User: A glutamate juts from a helix beside a run of nonpolar residues on my target, enoyl-[acyl-carrier-protein] reductase from the Terrabacteria group. How does this nanobody meet that site?

Target: MKNYTTVGVSKAAVEALTRYLAVELAEKGIVVNAVSGGAVDTDALTHFPNRDELLADAANRTPAGRIVEAEDLANTVLFLLSKEAQMIRGQTIIVDGGISLLT

Starting nanobody: EVQLVESGGGLVQTGGSLRLSCTASGSISNYYLMGWYRQVPGTQYELVAGILSSGRTYYEDSVKGRFTISRDNAKNTLYLQMNSLKPEDTGMYYCAGVRGLIVVPSWGQGTQVTVSS

Co-folded model of the target and the binder:
Amino acid sequence: MKNYTTVGVSKAAVEALTRYLAVELAEKGIVVNAVSGGAVDTDALTHFPNRDELLADAANRTPAGRIVEAEDLANTVLFLLSKEAQMIRGQTIIVDGGISLLT
Amino acid sequence: EVQLVESGGGLVQTGGSLRLSCTASGSISNYYLMGWYRQVPGTQYELVAGILSSGRTYYEDSVKGRFTISRDNAKNTLYLQMNSLKPEDTGMYYCAGVRGLIVVPSWGQGTQVTVSS
Repeated sequence: MKNYTTVGVSKAAVEALTRYLAVELAEKGIVVNAVSGGAVDTDALTHFPNRDELLADAANRTPAGRIVEAEDLANTVLFLLSKEAQMIRGQTIIVDGGISLLT
Repeated sequence: EVQLVESGGGLVQTGGSLRLSCTASGSISNYYLMGWYRQVPGTQYELVAGILSSGRTYYEDSVKGRFTISRDNAKNTLYLQMNSLKPEDTGMYYCAGVRGLIVVPSWGQGTQVTVSS
């Protein structure tokens, strides 16, 4: 369900590892951050027969007025890897249109 | 673990062209962002060009119009076509991919590009 590609680690573990790697790799000039799409797993929703209703409900709850898409995350990652973002280090960036803030 | 191996570097005169290749030991379809970085020794890595899984591209301002990034998922290969090369393009070029939540690109060992006057 979650989009982690490795062993299923907790969100807290990802945040801690991100900070550790950011410090360890800084002297090599490598910038490290983490990016998360929040709690909505849009790929998993495509497998349910009522997916259109579920997606509409999520979009209505999202402050930005639509659910996050893979392109939104990729755009943030591209920025985080640019030279303009080189002072952003060890951060976990939530890209979800604000939906996680309503809980 | 997918390994990335760069090739195609070399010595070229100003105004010349090179095509860099990056071959993966496994599928690259899971990378939502792939790109080319370059480094002059002792400096920070610079993202030169990137390509998203959607096919959208990014280019650093100094290479726009001269460099073209592309990917071939069937061949597990990322390309960088470099035209109108300048001495300031000299550096070690690295292929990188991002597929996890932690944005640490997987890196190859690099291929040297040297542009002579």

Reply: All structures and changes in binding here come from computation, not experiment. Numbering is sequential along each chain, with no antibody scheme.

That glutamate, target Glu71, forms a hydrogen bond with the binder's Ser54 and a salt bridge with its Arg56. CDR1 and CDR2 cover target Ala74, Val77 and Leu78. In CDR3, Leu101 and Val103 pair backbone to backbone with target Val35 and Asn33.

User: What does Leu52Thr do in CDR2?

Reply: It ranks about the same as the starting design, which remains the incumbent, our best so far. Leucine touches target Ala74 and Leu78, whereas the shorter threonine reaches only Ala74, at no apparent cost.

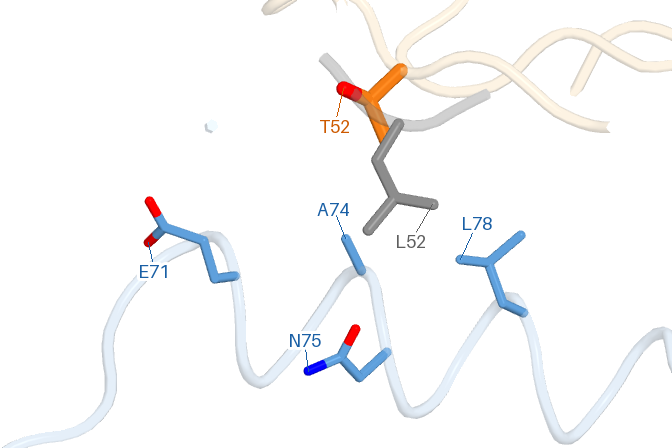
Leu52Thr, with the old side chain gray, the new one orange, and target Glu71, Ala74, Asn75 and Leu78 blue. Each close-up shows one of several predicted models, with close polar atoms joined by dashes; some don't hold up in repeat predictions, and the text doesn't count them.

User: And Ser54Lys, in the same loop?

Reply: The predicted effect is neutral, so serine stays. Its hydrogen bond to target Glu71 disappears in the mutant, and lysine finds no lasting partner despite its complementary charge.

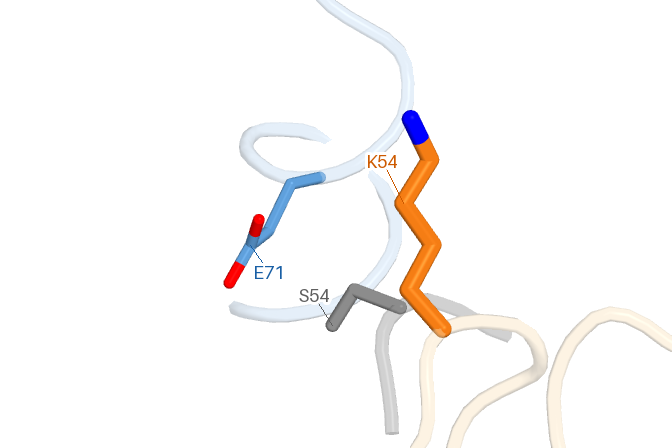
Ser54Lys beside target Glu71.

User: How about Leu33Val, Arg56Asn and Val104Leu, one in each CDR?

Reply: This mutant scores above the start and becomes the incumbent. Binder residue 33 shifts from target Leu78 to Ala74 and Val77. Asn56 hydrogen-bonds to target Glu71, replacing arginine's salt bridge there and its bond to Asn75. The longer Leu104 reaches target Leu25 as well as Val32. Broader nonpolar contact may help, but no mutation can be credited alone.

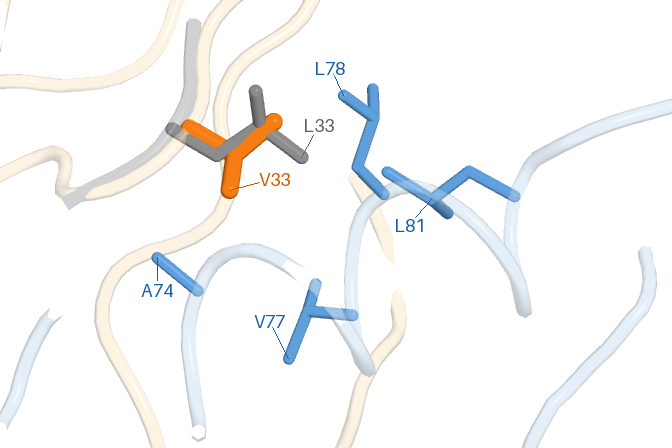
Leu33Val among target Ala74, Val77, Leu78 and Leu81.

User: What happens with Tyr32Ala, Asn56Glu and Ile102Tyr?

Reply: By the model, this mutant is far less likely to bind, and it is dropped. In the incumbent, Tyr32 covers target Ala74 and Val77, Asn56 bonds to target Glu71, and Ile102 nestles among target Val14, Leu17 and Leu21. The mutant cannot be placed reliably, so lost packing, charge repulsion and crowding are only possible causes.

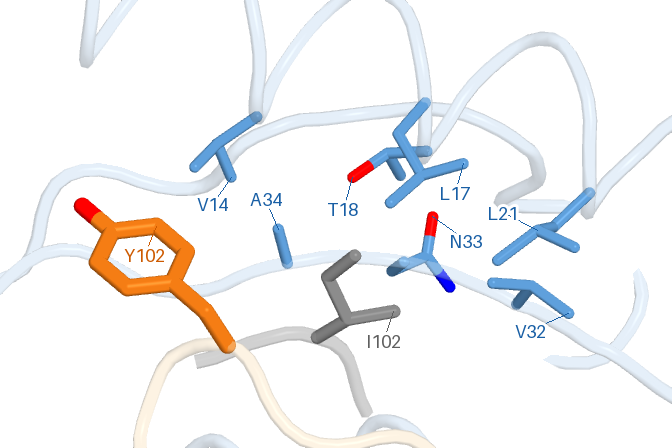
Ile102Tyr laid onto the incumbent's pose, near target Val14, Leu17, Thr18 and Leu21.

User: What about Gly50Arg alone?

Reply: It ranks far worse, and glycine stays. This CDR2 position just grazes target Leu78, and with arginine no dependable arrangement emerges. A long, charged side chain probably fits poorly against that nonpolar surface.

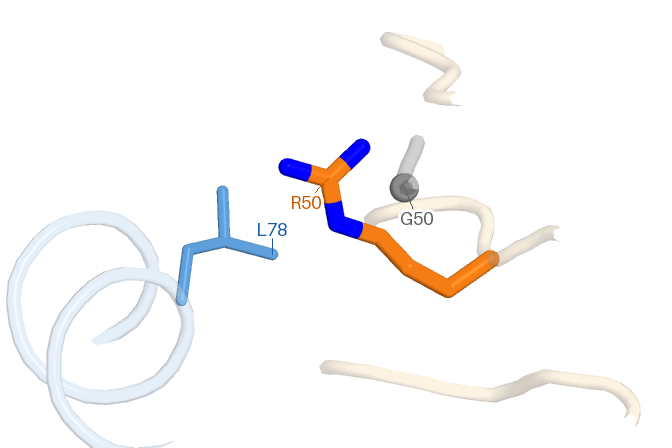
Gly50Arg beside target Leu78.

User: And Ser54Arg?

Reply: The predicted effect is negative, so the incumbent holds. Arginine lies against target Glu71 and forms a salt bridge in place of serine's hydrogen bond. That looks attractive, so the contacts do not explain the result.

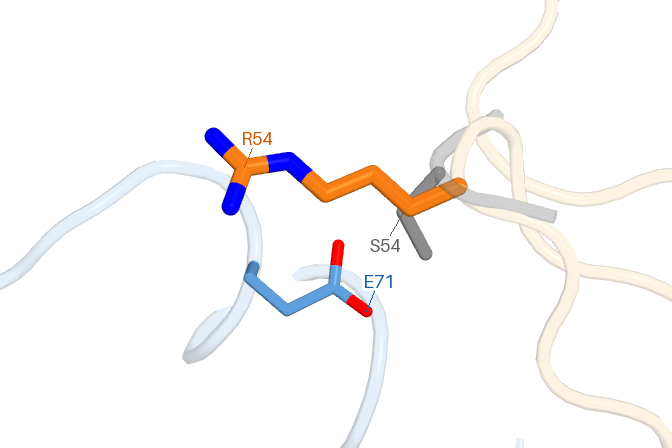
Ser54Arg beside target Glu71.

User: What does Leu52Thr do on the current incumbent?

Reply: Here it is predicted to stabilize the complex greatly, and it is carried forward. Threonine keeps leucine's contacts with target Ala74 and Leu78. Around it, binder Val33 gains target Leu78, Ser54 settles against target Glu71, and Asn56 bonds to target Asn75. The smaller side chain may let its neighbors seat better. Since the same mutation is neutral in the starting design, its value evidently depends on the surrounding sequence.

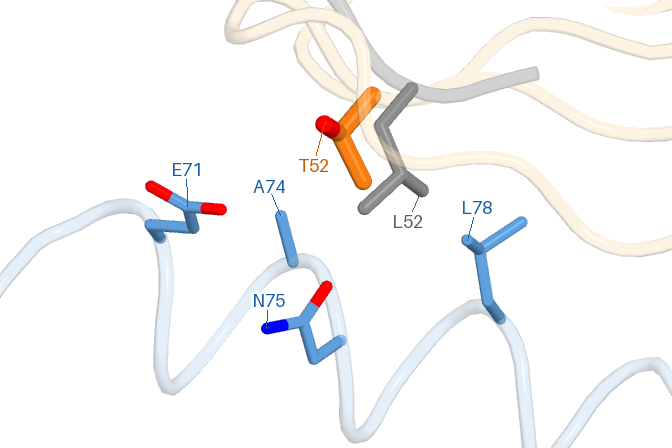
Leu52Thr among target Glu71, Ala74, Asn75 and Leu78.

User: How do Ser53Arg, Ser54Gly and Thr57Ile fare in CDR2?

Reply: Together they rank better and give a new incumbent. Arg53 rests on target Ala70, where serine has no lasting contact, and Gly54 hydrogen-bonds to target Glu71 through its backbone. Residue 57 still only brushes target Leu78. Elsewhere, binder Val33 and Val98 gain target Leu81, and Tyr32 trades target Val77 for Leu73. Glycine's flexibility may help the loop fit, though its share is not isolated.

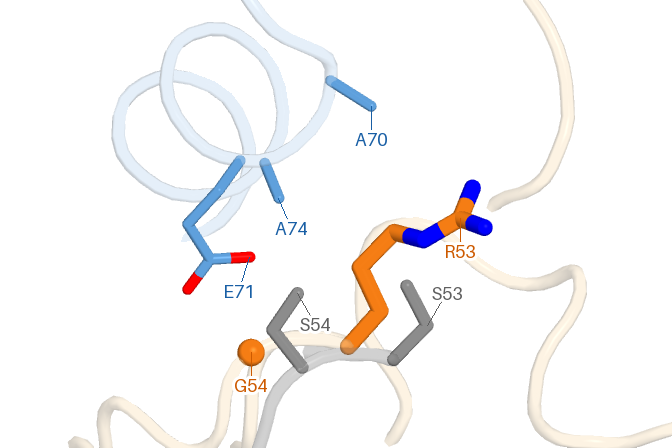
Ser53Arg and Ser54Gly near target Ala70, Glu71 and Ala74.

User: What about Tyr32Trp, Ile57Tyr and Leu104Phe?

Reply: The mutant scores below the incumbent and is set aside. Trp32 exchanges target Leu73 for Ala70, which binder Arg53 loses. Tyr57 stays peripheral, and Phe104 adds target Ile30 and Val32 to Leu25. Larger rings can thus add contacts without improving the prediction.

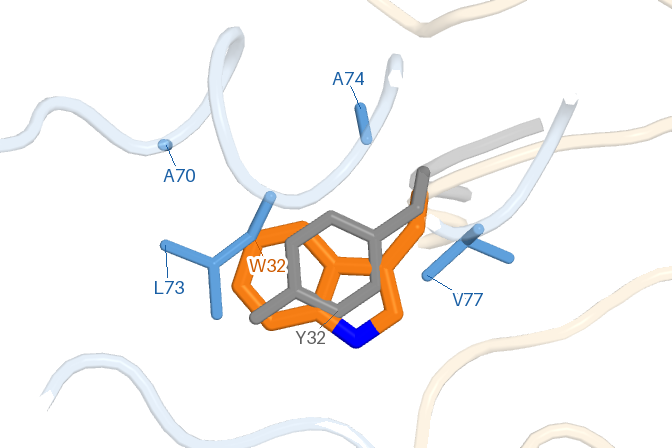
Tyr32Trp near target Ala70, Leu73, Ala74 and Val77.

User: And Asn56Gln with Leu101Phe and Ile102Leu?

Reply: These are predicted to destabilize the complex severely, so none is kept. The nanobody shifts, residue 101 loses its backbone bond to target Val35, and residue 102 leaves target Leu17. Gln56 touches target Asn75 without asparagine's hydrogen bond. Loosening of CDR3 is a plausible cause.

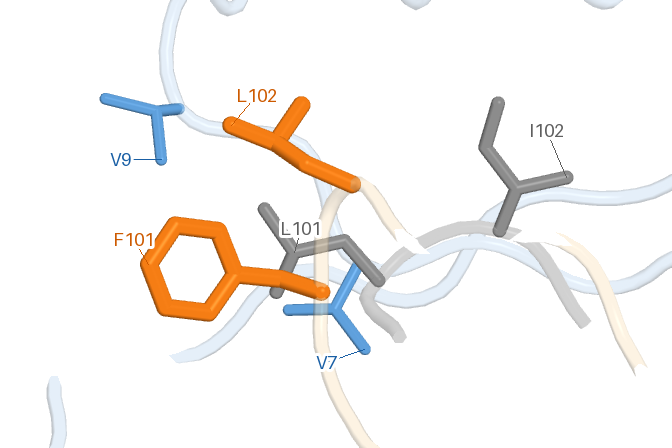
Ile102Leu and Leu101Phe, with the old binder laid onto the new pose, near target Val7 and Val9.

User: What comes of Gly54Asn, Asn56Gly and Ile102Leu?

Reply: They rank far worse, leaving the incumbent in place. Binder residues 54 and 56 lose their hydrogen bonds to target Glu71 and Asn75, while residue 102 moves from target Leu17 to Thr18 and Val32. Leucine matches isoleucine in size but branches differently, which may matter alongside the lost bonds.

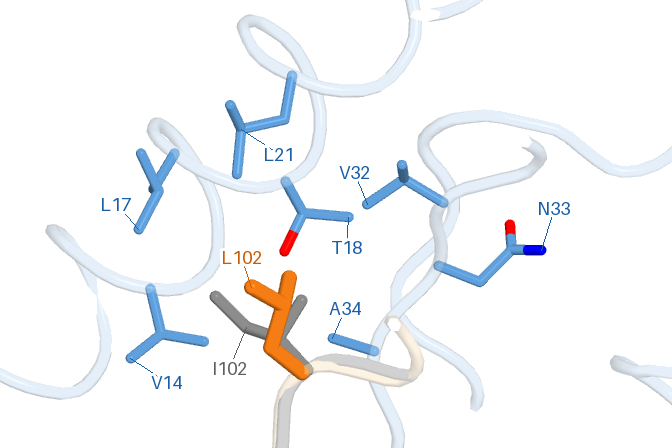
Ile102Leu among target Val14, Leu17, Thr18, Leu21 and Val32.

User: How about Ile57Phe, Tyr58His and Ile102Trp?

Reply: The predicted effect is strongly negative, and the mutant is discarded. The binder repositions, with Trp102 on target Val14 instead of Leu17. His58 keeps target Leu78 and Ser82 but lacks tyrosine's bond to the Lys83 backbone, and Phe57 remains marginal. Tryptophan may be too bulky, and histidine too short.

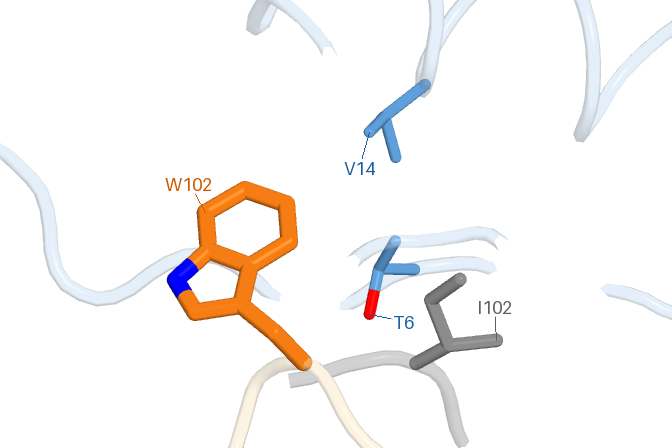
Ile102Trp, with the old binder laid onto the new pose, near target Thr6 and Val14.

User: And Tyr32Ile, Gly50Met and Leu101Gly?

Reply: This combination scores far below the incumbent, which stays. Ile32 retains target Leu73 and Ala74, and Gly101 retains the backbone bond to target Val35. Met50 now presses on target Leu78 and Leu81 while binder Val33 loses both, suggesting that methionine displaces its neighbor.

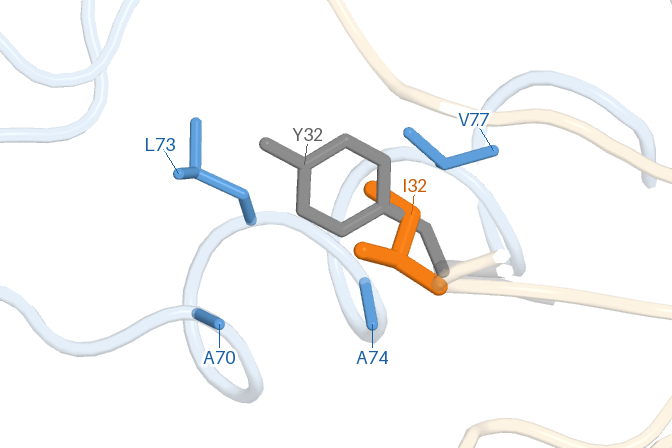
Tyr32Ile near target Ala70, Leu73, Ala74 and Val77.

User: What do Arg53Gly, Leu101Val and Leu104Ile do?

Reply: By the model, the mutant is about as likely to bind, so the incumbent is unchanged. Residue 53 gives up target Ala70, Val101 preserves the backbone bond to target Val35, and Ile104 touches target Val32 as well as Leu25. These positions seem tolerant, although gains and losses could be cancelling.

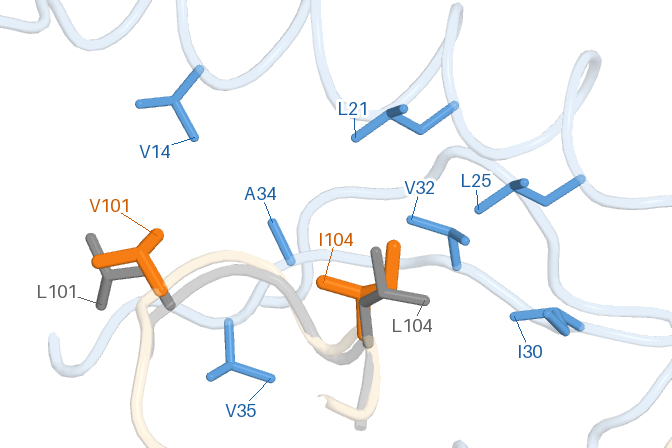
Leu101Val and Leu104Ile near target Leu25, Val32 and Val35.

User: What about Gly50Ile, Thr52Asn and Gly54Asn?

Reply: They rank far worse and are not adopted. Ile50 reaches target Leu78 and Leu81, which binder Tyr58 and Val98 respectively lose. Asn52 bonds to target Asn75 instead of Glu71 and leaves Ala74, while Asn54 touches Glu71 without glycine's backbone bond. Both crowding and the lost glutamate bonds could contribute.

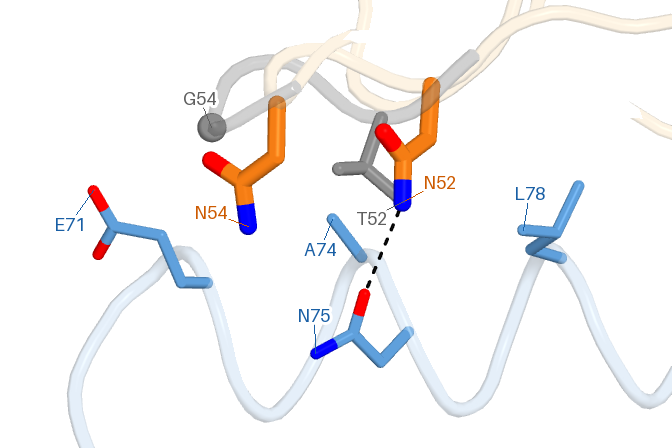
Thr52Asn and Gly54Asn near target Glu71, Ala74, Asn75 and Leu78.

User: And Tyr58Phe, Ile102Arg and Leu104Val?

Reply: The model makes binding far less likely, so the incumbent stands. No trustworthy pose emerges. Chemically, the mutations remove the hydroxyl that bonds to target Lys83, shorten the side chain on target Leu25, and put a charge where isoleucine meets target Leu17. Burying that charge would probably be costly.

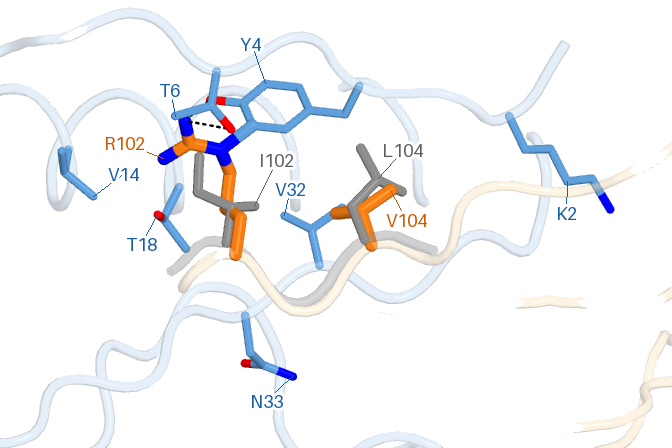
Ile102Arg and Leu104Val with target residues including Val14, Thr18, Val32 and Asn33.

User: What does Tyr32Ile do by itself?

Reply: It scores about level with the incumbent, and tyrosine is retained. Isoleucine covers target Ala74 and Val77 rather than Leu73 and Ala74, so the ring appears dispensable. This points to Gly50Met, Leu101Gly or the combination as the trouble in the earlier mutant carrying Tyr32Ile.

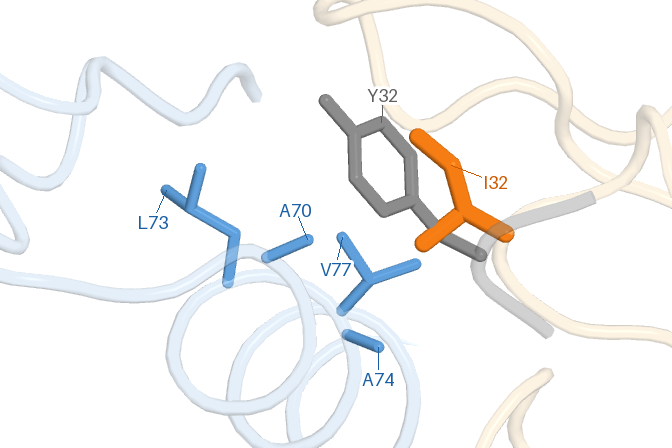
Tyr32Ile beside target Ala70, Leu73, Ala74 and Val77.

User: How do Gly54Lys, Tyr58Phe and Ile102Leu fare?

Reply: A large destabilization is predicted, and they are dropped. Lys54 touches target Glu71 without the backbone bond, and Phe58 stays on target Leu78 and Ser82 but loses the bond to Lys83. Leu102 again leaves target Leu17 for Thr18 and Val32. Any of these could be responsible.

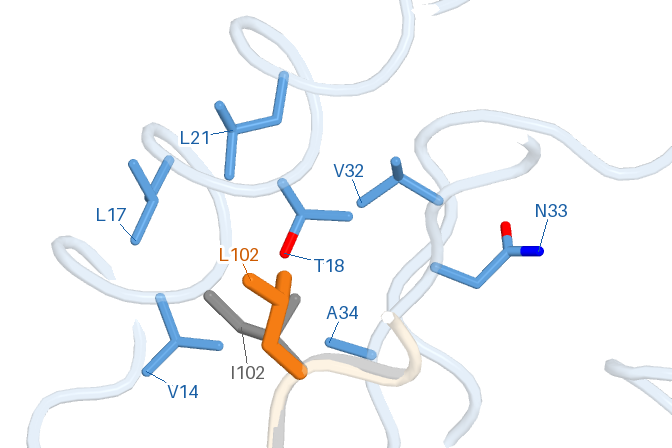
Ile102Leu near target Leu17, Thr18, Leu21 and Val32.

User: And Gly50Ser, Thr52Ala and Gly54Gln?

Reply: This mutant ranks worse, so it is not kept. Ser50, like glycine, only skims target Leu78. Ala52 holds target Ala74 but loses threonine's Leu78 contact and Glu71 bond. Gln54 makes new hydrogen bonds to target Asn75 and the Glu71 backbone, which apparently do not compensate.

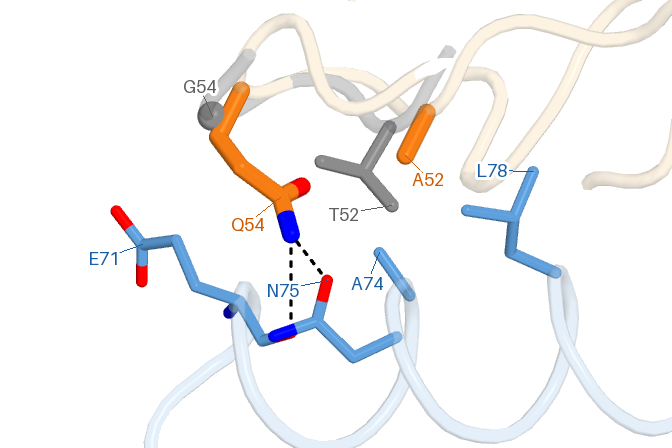
Thr52Ala and Gly54Gln near target Glu71, Ala74, Asn75 and Leu78.

User: Which design comes out best overall?

Reply: The incumbent carrying Leu33Val, Leu52Thr, Ser53Arg, Ser54Gly, Arg56Asn, Thr57Ile and Val104Leu. It ranks far better than the start, with moderate confidence in its predicted interface.

Its sequence: EVQLVESGGGLVQTGGSLRLSCTASGSISNYYVMGWYRQVPGTQYELVAGITRGGNIYYEDSVKGRFTISRDNAKNTLYLQMNSLKPEDTGMYYCAGVRGLIVLPSWGQGTQVTVSS

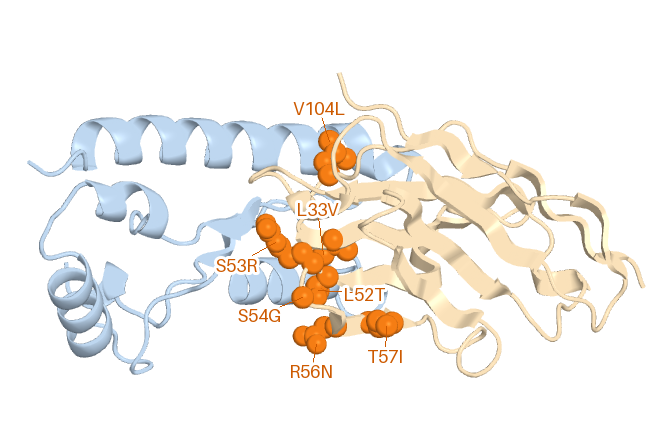
The whole final complex, with the target pale blue, the binder pale orange, and side chains that differ from the start as orange spheres.

User: So what does this target want from a binder?

Reply: The predictions favor compact side chains against the nonpolar helix face of target Ala74, Val77, Leu78 and Leu81, here binder Val33 and Thr52. Threonine is the only gain isolated by a single mutant, and it depends on context. Around that patch, they favor hydrogen bonds from uncharged residues: Thr52 and the Gly54 backbone to target Glu71, Asn56 to target Asn75, and Tyr58 to the target's Lys83 backbone.

In CDR3, they favor backbone pairing with target Asn33 and Val35, plus aliphatic side chains: Ile102 on target Leu17, Val103 against target Val77 and Leu81, and Leu104 on target Leu25. Binder positions 32, 53, 101 and 104 appear to allow some variation.

They disfavor bulk at binder Gly50, and a positive charge at position 54 brings no predicted gain despite the nearby glutamate. Replacing binder Ile102 also looks risky: every mutant that does so ranks far worse, though each carries other mutations too.